# Substitutions in an antibody Fv directed at 8-oxo-dGTP diphosphatase

The target is 8-oxo-dGTP diphosphatase from Bacillota: MTQVVAALIWNKTRLMICQRPKNKARGLLWEFVGGKVEPGETKPQALIRECREELAITVCVGEQFMETTHSYPDMTIHLTLFSCTIKEGTPKLLEHNDLRWITPEEITGFSFCPADQPILKRIMEENKK

The starting Fv, numbered sequentially along each chain (H: heavy, L: light; target residues unprefixed): VH: QVQLQESGPGLVKPSETLSLTCTVSGFSISDDEWHWVRQAPGKGLEWLGVILGIELTNYNTPFTSRLTISVDTSKNQFSLKLSSVTAADTAVYYCARSDGSAFDHWGQGTLVTVSS VL: EIVLTQSPDFQSVTPKEKVTITCRASQSVGAGLHWYQQKPDQSPKLLIKHEDELLSGIPSRFSGSGSGTDFTLTINSLEAEDAATYYCQQGRSMPRTFGQGTKLEIK

Predicted starting complex, target first:
């Protein structure tokens, strides 16, 4: 089971979503920025590294928002999502095909990776109030 | 392999509800995007809507007040209900699986005629 | 909503000729442009996904190209079995949209 971390980043009422590159598994689906935890890293350390590598930003890692497990045909992942803020930098598309800032109401207009579905439901529920 | 099959009445009276079911085999319905697309006789393809995962839906704007897409995971089926139909809703109705962008699997299609 | 416009609407073609069908999008569709073949009384069949990825089992005479807003489907040496209606479809945003179709007939 592969440990994956990702960042929930807000700018006011909009959250950041990123589109996976065409030539990777689940290519062109939308996701939260992040990646695999490497040997010797904590989950926050991995997330800081991934945000730098993929978007050229440095994040402050806050509290865990949610975790979930999902089985794909090619792998099983354990996804941990952290609330994050951007400490430094402006996002640049170093790996992703596209990046959007969306309101929770806009979520259903995008095709996300299946593993994200429980997280998306919670985001939508928490932002109706 | 993944197979999709539409089923339901082929004749519906005006003002009534069109109801179709898509039975999916060879894949779990909870993992992908499941769409309805229709084609009026001699016309092009029209996207109706999607169910993402098992609960999130997005409907094409003209249908938001009349369309319901739902899933029954125990039967590995998803369904379409279109209320208040008119002759303009006469079409072949397809269910389709999406990889998140393209429609890579289609049902055979079922003709639904709206007529008195 | 992203509108897709195909050209031509109809073409009568001699076997062995090269056929080109274009699709223009009202906005950039990124890597989200796909091509389908539909024969009479059949469901659509995905031929090419993501502009240029030929599906397994589709003859190599079919190819796709383009980016952004302008896309092309090419049939390099037309065969009689290729008589059908061809559609482009964008998967970038919802609602998903299709071109109006291009009908190819054999002379």
């Amino acid at each position: 089971m592969t440990q994956v971390v990702a960042a929930l980043i807000w700018n006011k009422t909009r959250l950041m979503i990123c589109q996976r590159p065409k030539n990777k598994a689940r290519g062109l689906l939308w996701e939260f920025v992040g990646g695999k935890v490497e040997p010797g890293e904590t989950k926050p350390q991995a997330l800081i590294r991934e945000c730098r590598e993929e978007l050229a930003i440095t994040v402050c890692v806050g509290e865990q928002f949610m975790e979930t497990t999902h089985s794909y045909p090619d792998m099983t992942i354990h996804l941990t999502l952290f609330s994050c803020t951007i400490k430094e930098g402006t996002p640049k598309l170093l790996e992703h095909n596209d990046l959007r800032w969306i309101t929770p109401e806009e979520i259903t207009g995008f095709s996300f990776c299946p593993a994200d579905q429980p997280i998306l439901k919670r985001i939508m529920e928490e932002n109706k109030k | 392999q993944v197979q999709l099959q539409e089923s339901g009445p082929g004749l519906v009276k005006p003002s009534e509800t069109l109801s179709l079911t898509c039975t999916v085999s060879g894949f779990s319905i909870s993992d992908d995007e499941w769409h309805w697309v229709r084609q009026a006789p001699g016309k092009g393809l029209e996207w109706l809507g999607v169910i993402l995962g098992i609960e999130l839906t997005n409907y094409n704007t003209p249908f938001t007040s009349r369309l319901t897409i739902s899933v029954d995971t125990s039967k590995n089926q998803f369904s379409l209900k279109l209320s208040s139909v008119t002759a303009a809703d006469t079409a072949v109705y397809y269910c389709a699986r999406s990889d998140g962008s393209a429609f890579d699997h289609w049902g055979q299609g079922t003709l639904v005629t709206v007529s008195s | 909503e992203i509108v897709l416009t195909q050209s031509p609407d109809f073409q009568s073609v001699t076997p062995k000729e090269k056929v080109t069908i274009t699709c223009r999008a009202s906005q950039s569709v990124g890597a989200g442009l796909h091509w389908y073949q539909q024969k009479p009384d059949q469901s659509p069949k995905l031929l090419i996904k993501h502009e240029d990825e030929l599906l397994s089992g589709i003859p190599s005479r079919f190819s796709g190209s383009g980016s952004g807003t302008d896309f092309t489907l090419t049939i390099n040496s037309l065969e009689a079995e290729d008589a059908a209606t061809y559609y482009c479809q964008q998967g970038r945003s919802m609602p998903r949209t299709f071109g109006q179709g291009t009908k190819l007939e054999i002379k």

All complexes described here are computer models, and every outcome is a prediction drawn from them rather than a measurement.

## Step 1: H:E33Y and H:G100L

The variant carrying H:E33Y and H:G100L scores far below the starting design, which remains the template, the best design so far. In the template, H:E33 in CDR-H1 and the backbone of H:G100 in CDR-H3 both hydrogen-bond to S111. Disturbing these bonds may be costly, but the variant has no reliable pose, and the two effects cannot be separated.

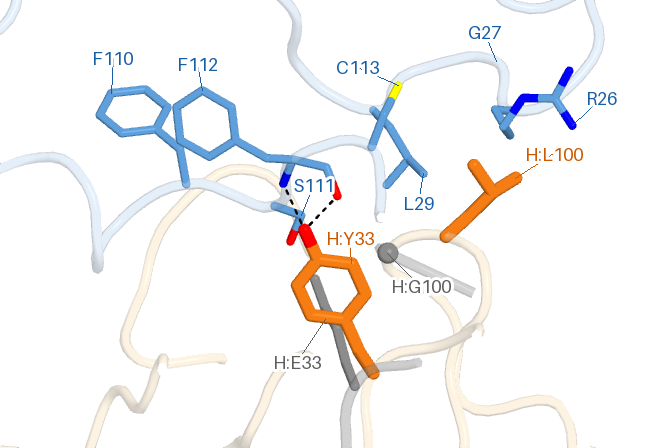
H:E33Y and H:G100L near R26, L29 and S111, with old side chains gray, new ones orange and target residues blue. Here and below, any dashes link polar atoms that lie close in one sampled model; the text goes by what most predictions agree on, which may be fewer bonds.

## Step 2: H:L52E, H:E55R and H:G100L

With H:L52E, H:E55R and H:G100L, predicted binding is much weaker, and the template stands. In CDR-H2, H:L52 rests against T108 and H:E55 forms a salt bridge with K121. The variant cannot be placed with confidence. A carboxylate at a packing site or an arginine facing lysine could be responsible, as could the recurring H:G100L.

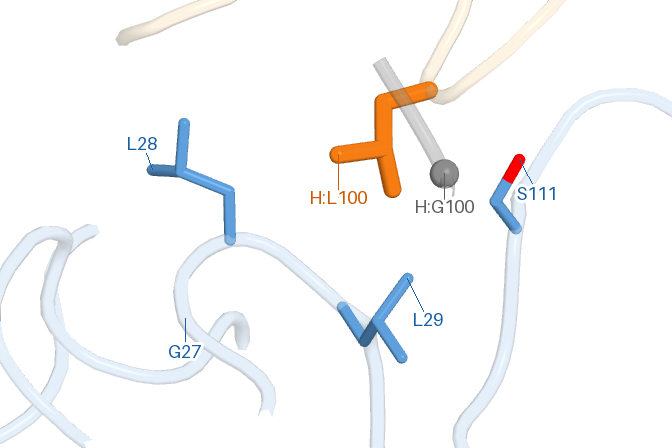
H:G100L beside G27, L28, L29 and S111.

## Step 3: H:I54V and L:S93I

The pair H:I54V and L:S93I is superior by the score and gives the new template. Neither isoleucine nor valine at H:54 makes a steady contact. In CDR-L3, L:S93 also lacks one, whereas L:I93 grazes R100, G109 and F110.

Two hydrogen bonds appear elsewhere, from H:N58 to T108 and between the backbones of L:M94 and G109. The benefit may therefore be indirect, arising from better seating of the loops.

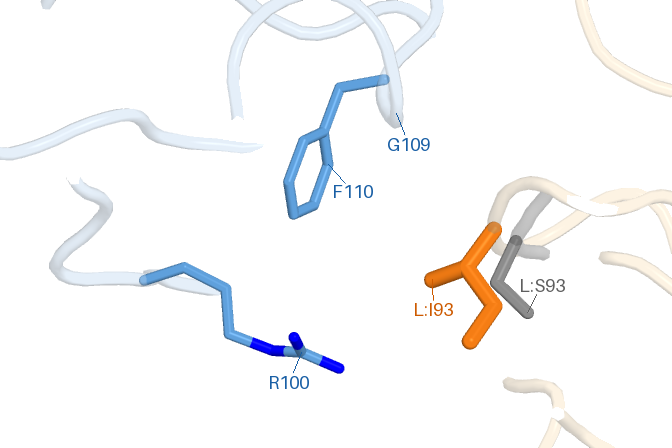
L:S93I beside R100, G109 and F110.

## Step 4: H:L56Q, H:N58D and H:G100R

Together, H:L56Q, H:N58D and H:G100R are expected to reduce affinity sharply and are discarded. In the template, H:L56 brushes T108, Q117, L120 and M124, while H:N58 hydrogen-bonds twice to T108, once through the target's backbone. Aspartate lacks the amide donor of asparagine, and arginine at H:100 might upset the backbone bond to S111. No dependable pose is available to test either idea.

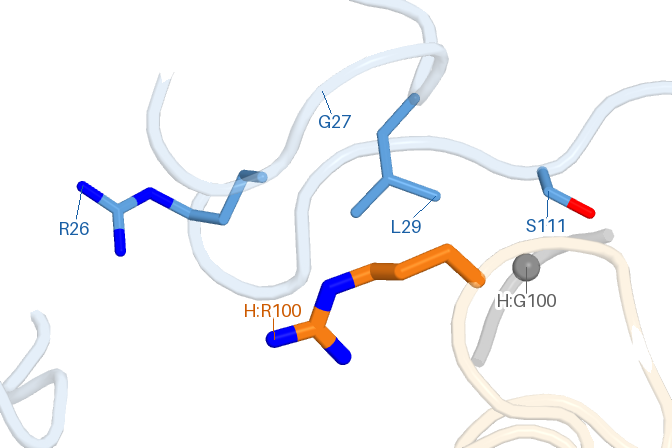
H:G100R laid onto the template's pose, near R26, G27, L29 and S111.

## Step 5: H:E55D and L:M94W

Combining H:E55D with L:M94W gives a design far inferior by the score, so the template is kept. Its binding geometry is uncertain. The shorter aspartate may not reach K121 as glutamate does, and a bulky indole may disrupt the close packing and backbone bond between L:M94 and G109.

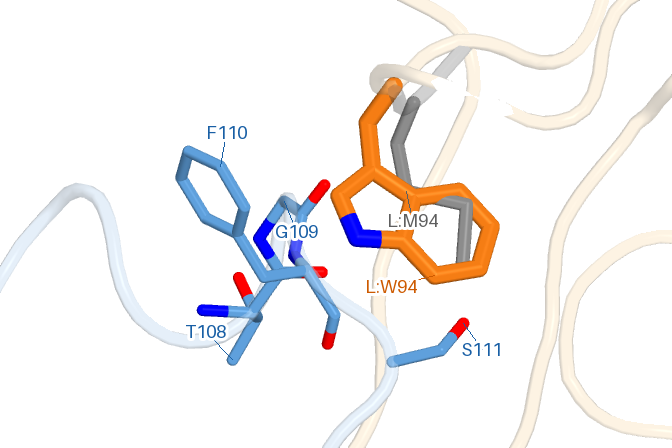
L:M94W superimposed on the template's pose, beside T108 through S111.

## Step 6: H:E33Q and L:R92V

An Fv with H:E33Q and L:R92V is expected to be a much weaker binder and is set aside. H:E33 bonds to S111, and L:R92 forms a salt bridge with D98 despite the like charge of nearby R100. No trustworthy pose emerges. Valine cannot keep the bridge and glutamine alters the partner of S111, so either could account for the loss.

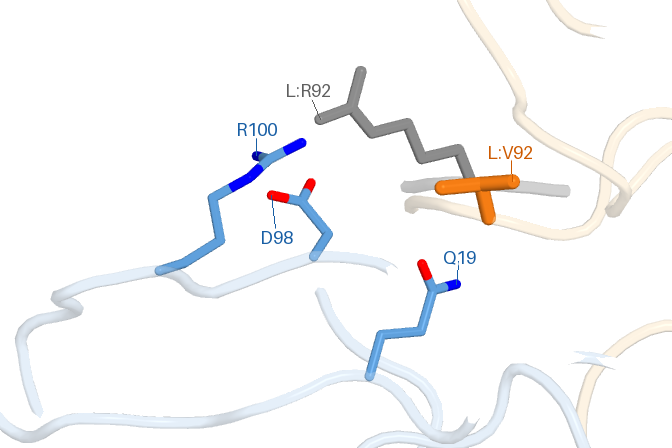
L:R92V near Q19, D98 and R100.

## Step 7: H:L52F

The single substitution H:L52F scores above the template and is carried forward. Leucine contacts only T108, whereas phenylalanine spans T108 and Q117. H:V54 now also packs against Q117, and H:L56 against T108. H:E55 loses its packing and salt bridge with K121, which suggests that broader contact with this helical surface outweighs that ion pair.

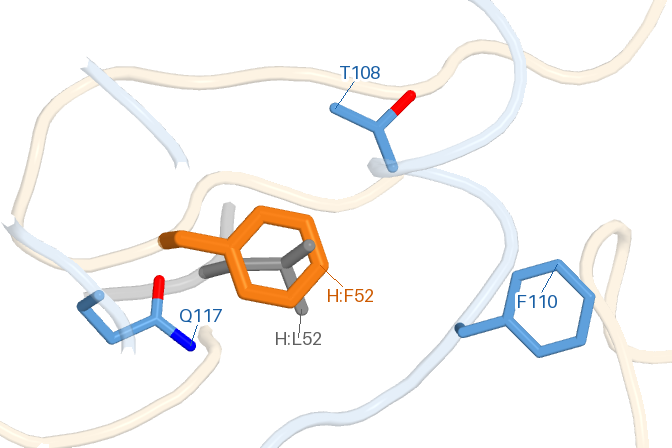
H:L52F among T108, F110 and Q117.

## Step 8: H:V54W and H:G100H

Predicted binding is far weaker with H:V54W and H:G100H, and neither is retained. In the template, H:V54 lies against Q117 and bonds through its backbone to K121, as H:G100 does to S111. Either new ring might displace a backbone bond, although the modeled complex is too uncertain to show this.

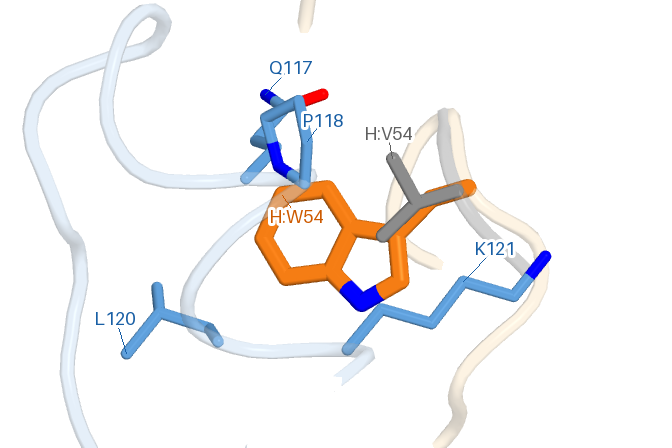
H:V54W near Q117, P118, L120 and K121.

## Step 9: H:N58L and L:A31E

The design with H:N58L and L:A31E scores far below the template, which stays in place. Leucine cannot reproduce the side-chain hydrogen bonding of H:N58 at T108. In CDR-L1, glutamate introduces a charge where L:A31 meets the nonpolar L28. Both are plausible penalties, but there is no reliable pose to distinguish them.

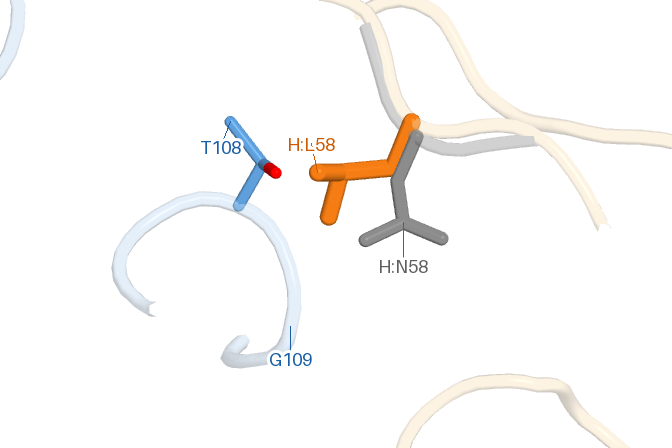
H:N58L overlaid on the template's pose, next to T108 and G109.

## Step 10: H:F52W, L:R92D and L:M94A

The combination of H:F52W, L:R92D and L:M94A is expected to reduce affinity greatly and is dropped. Without a credible pose, the explanation rests on the template's contacts. Aspartate would repel D98 where arginine attracts it, alanine offers G109 less surface than methionine, and tryptophan may fit T108 and Q117 less well than phenylalanine.

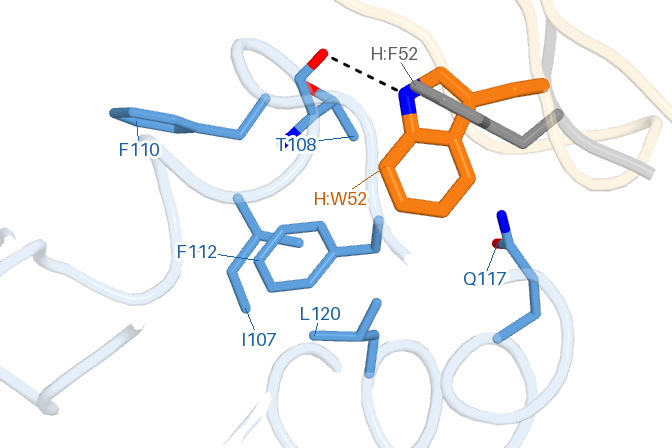
H:F52W among T108, F110, Q117 and L120.

## Step 11: L:M94Y and L:R96Q

With L:M94Y and L:R96Q, the Fv is markedly inferior by the score, and the template is unchanged. These CDR-L3 positions hold G109 and S111, respectively. Tyrosine may shift the backbone away from G109, and glutamine may be too short to replace arginine's hydrogen bond to S111. The variant's own contacts are unresolved.

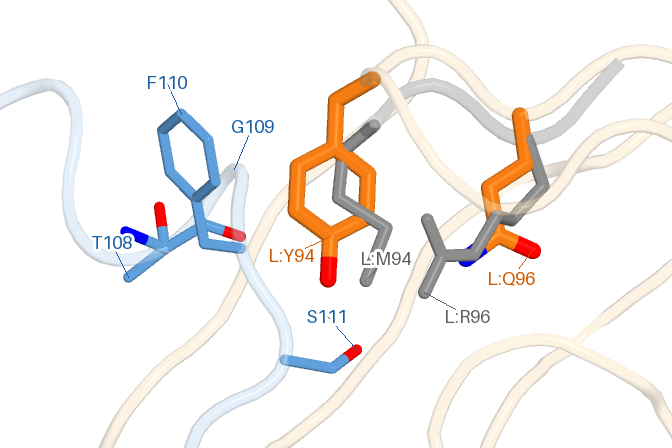
L:M94Y and L:R96Q placed on the template's pose, beside T108 through S111.

## Step 12: H:V54T

On its own, H:V54T makes predicted binding weaker, so valine stays. Threonine preserves both the packing against Q117 and the backbone bond to K121, so the contacts do not explain the result. One possibility is that its hydroxyl sheds water without gaining a partner.

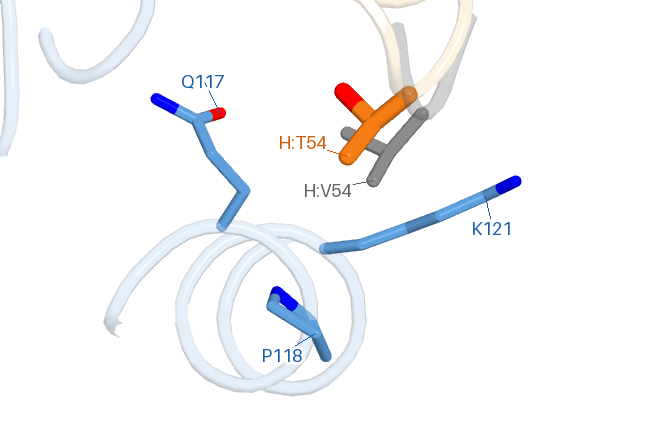
H:V54T beside Q117, P118 and K121.

## Step 13: H:V54H and H:L56M

Introducing H:V54H and H:L56M is expected to enhance affinity, and both enter the template. Histidine keeps the backbone bond to K121 and lies against P118, whereas valine meets Q117. At H:56, leucine contacts T108, L120 and M124, while methionine contacts Q117, L120, K121 and M124. Its flexible chain may follow the helix more closely, though neither substitution is tested alone.

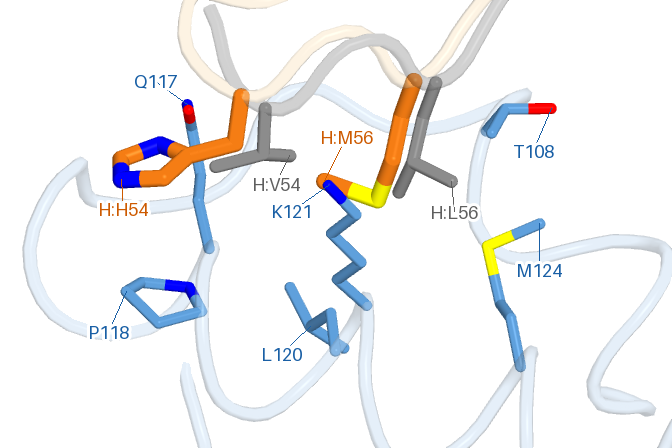
H:L56M and H:V54H with T108, Q117, P118, L120, K121 and M124.

## Step 14: H:G100E, H:S101N and L:G32V

The variant with H:G100E, H:S101N and L:G32V is expected to be a stronger binder and becomes the template. H:E100 trades glycine's backbone bond to S111 for a hydrogen bond to the R26 backbone and packing against R26 and L29. The other two positions, previously without steady contacts, engage L28: H:N101 bonds to its backbone and L:V32 rests against it.

Elsewhere, L:E51 gains a salt bridge with K22, H:M56 exchanges Q117 for T108, and L:A31 leaves L28. The gain plausibly reflects a broader grip on R26 through L29, with credit belonging to the set. Glycine is evidently not essential at H:100.

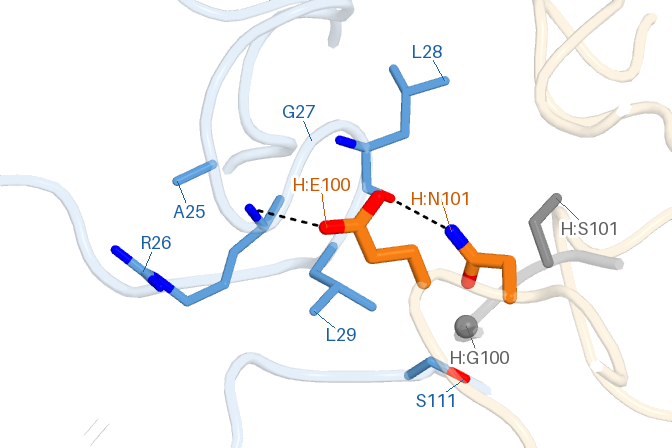
H:G100E and H:S101N near A25 through L29 and S111.

## Step 15: H:E33Y and H:M56Y

The pair H:E33Y and H:M56Y scores far below the template and is not adopted. H:E33 bonds to and packs against S111, while H:M56 fits among T108, L120, K121 and M124. A rigid phenol ring may suit either site poorly, but the variant yields no convincing pose.

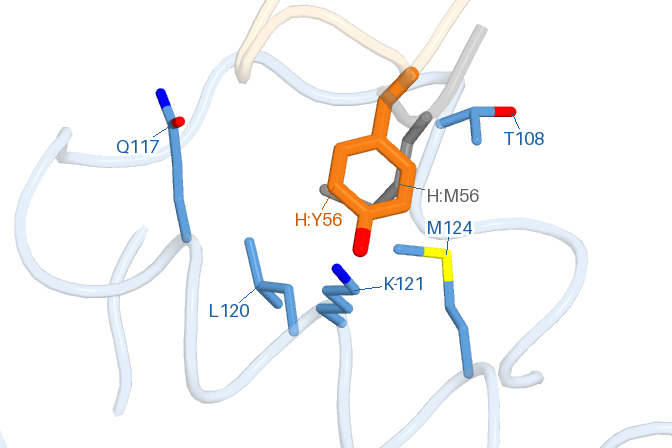
H:M56Y among T108, Q117, L120, K121 and M124.

## The final design and what the target favors

The best design comes from step 14 and scores far above the start, with a confidently modeled interface. It carries H:L52F, H:I54H, H:L56M, H:G100E, H:S101N, L:G32V and L:S93I.

Its sequence is: VH: QVQLQESGPGLVKPSETLSLTCTVSGFSISDDEWHWVRQAPGKGLEWLGVIFGHEMTNYNTPFTSRLTISVDTSKNQFSLKLSSVTAADTAVYYCARSDENAFDHWGQGTLVTVSS VL: EIVLTQSPDFQSVTPKEKVTITCRASQSVGAVLHWYQQKPDQSPKLLIKHEDELLSGIPSRFSGSGSGTDFTLTINSLEAEDAATYYCQQGRIMPRTFGQGTKLEIK

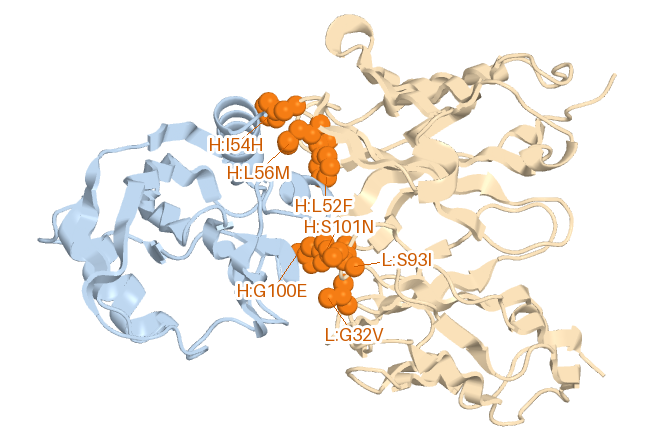
The final complex, with the target pale blue, the binder pale orange and side chains that differ from the start as orange spheres.

The predictions favor a CDR-H2 that covers T108 and the helix from Q117 to M124. This means phenylalanine at H:52, the only gain shown in isolation, together with histidine at H:54, flexible methionine at H:56 and a hydrogen-bonding amide at H:58. Along G109 to S111, they favor nonpolar L:I93 and L:M94, with H:E33 and L:R96 as partners for S111.

Around R26 to L29, the favored design offers polar side chains that bond to the target's backbone, H:E100 and H:N101, and a compact hydrophobic residue, L:V32. Complementary charges complete the interface: L:E51 and L:D52 pair with K22, and L:R92 with D98.

The predictions disfavor threonine at H:54. They also disfavor variants that replace H:E33, H:N58, L:R92, L:M94 or L:R96, that put tryptophan at H:52 or H:54 or tyrosine at H:56, or that put leucine, arginine or histidine at H:100. These latter cautions are less certain, because each rests on substitutions made in combination.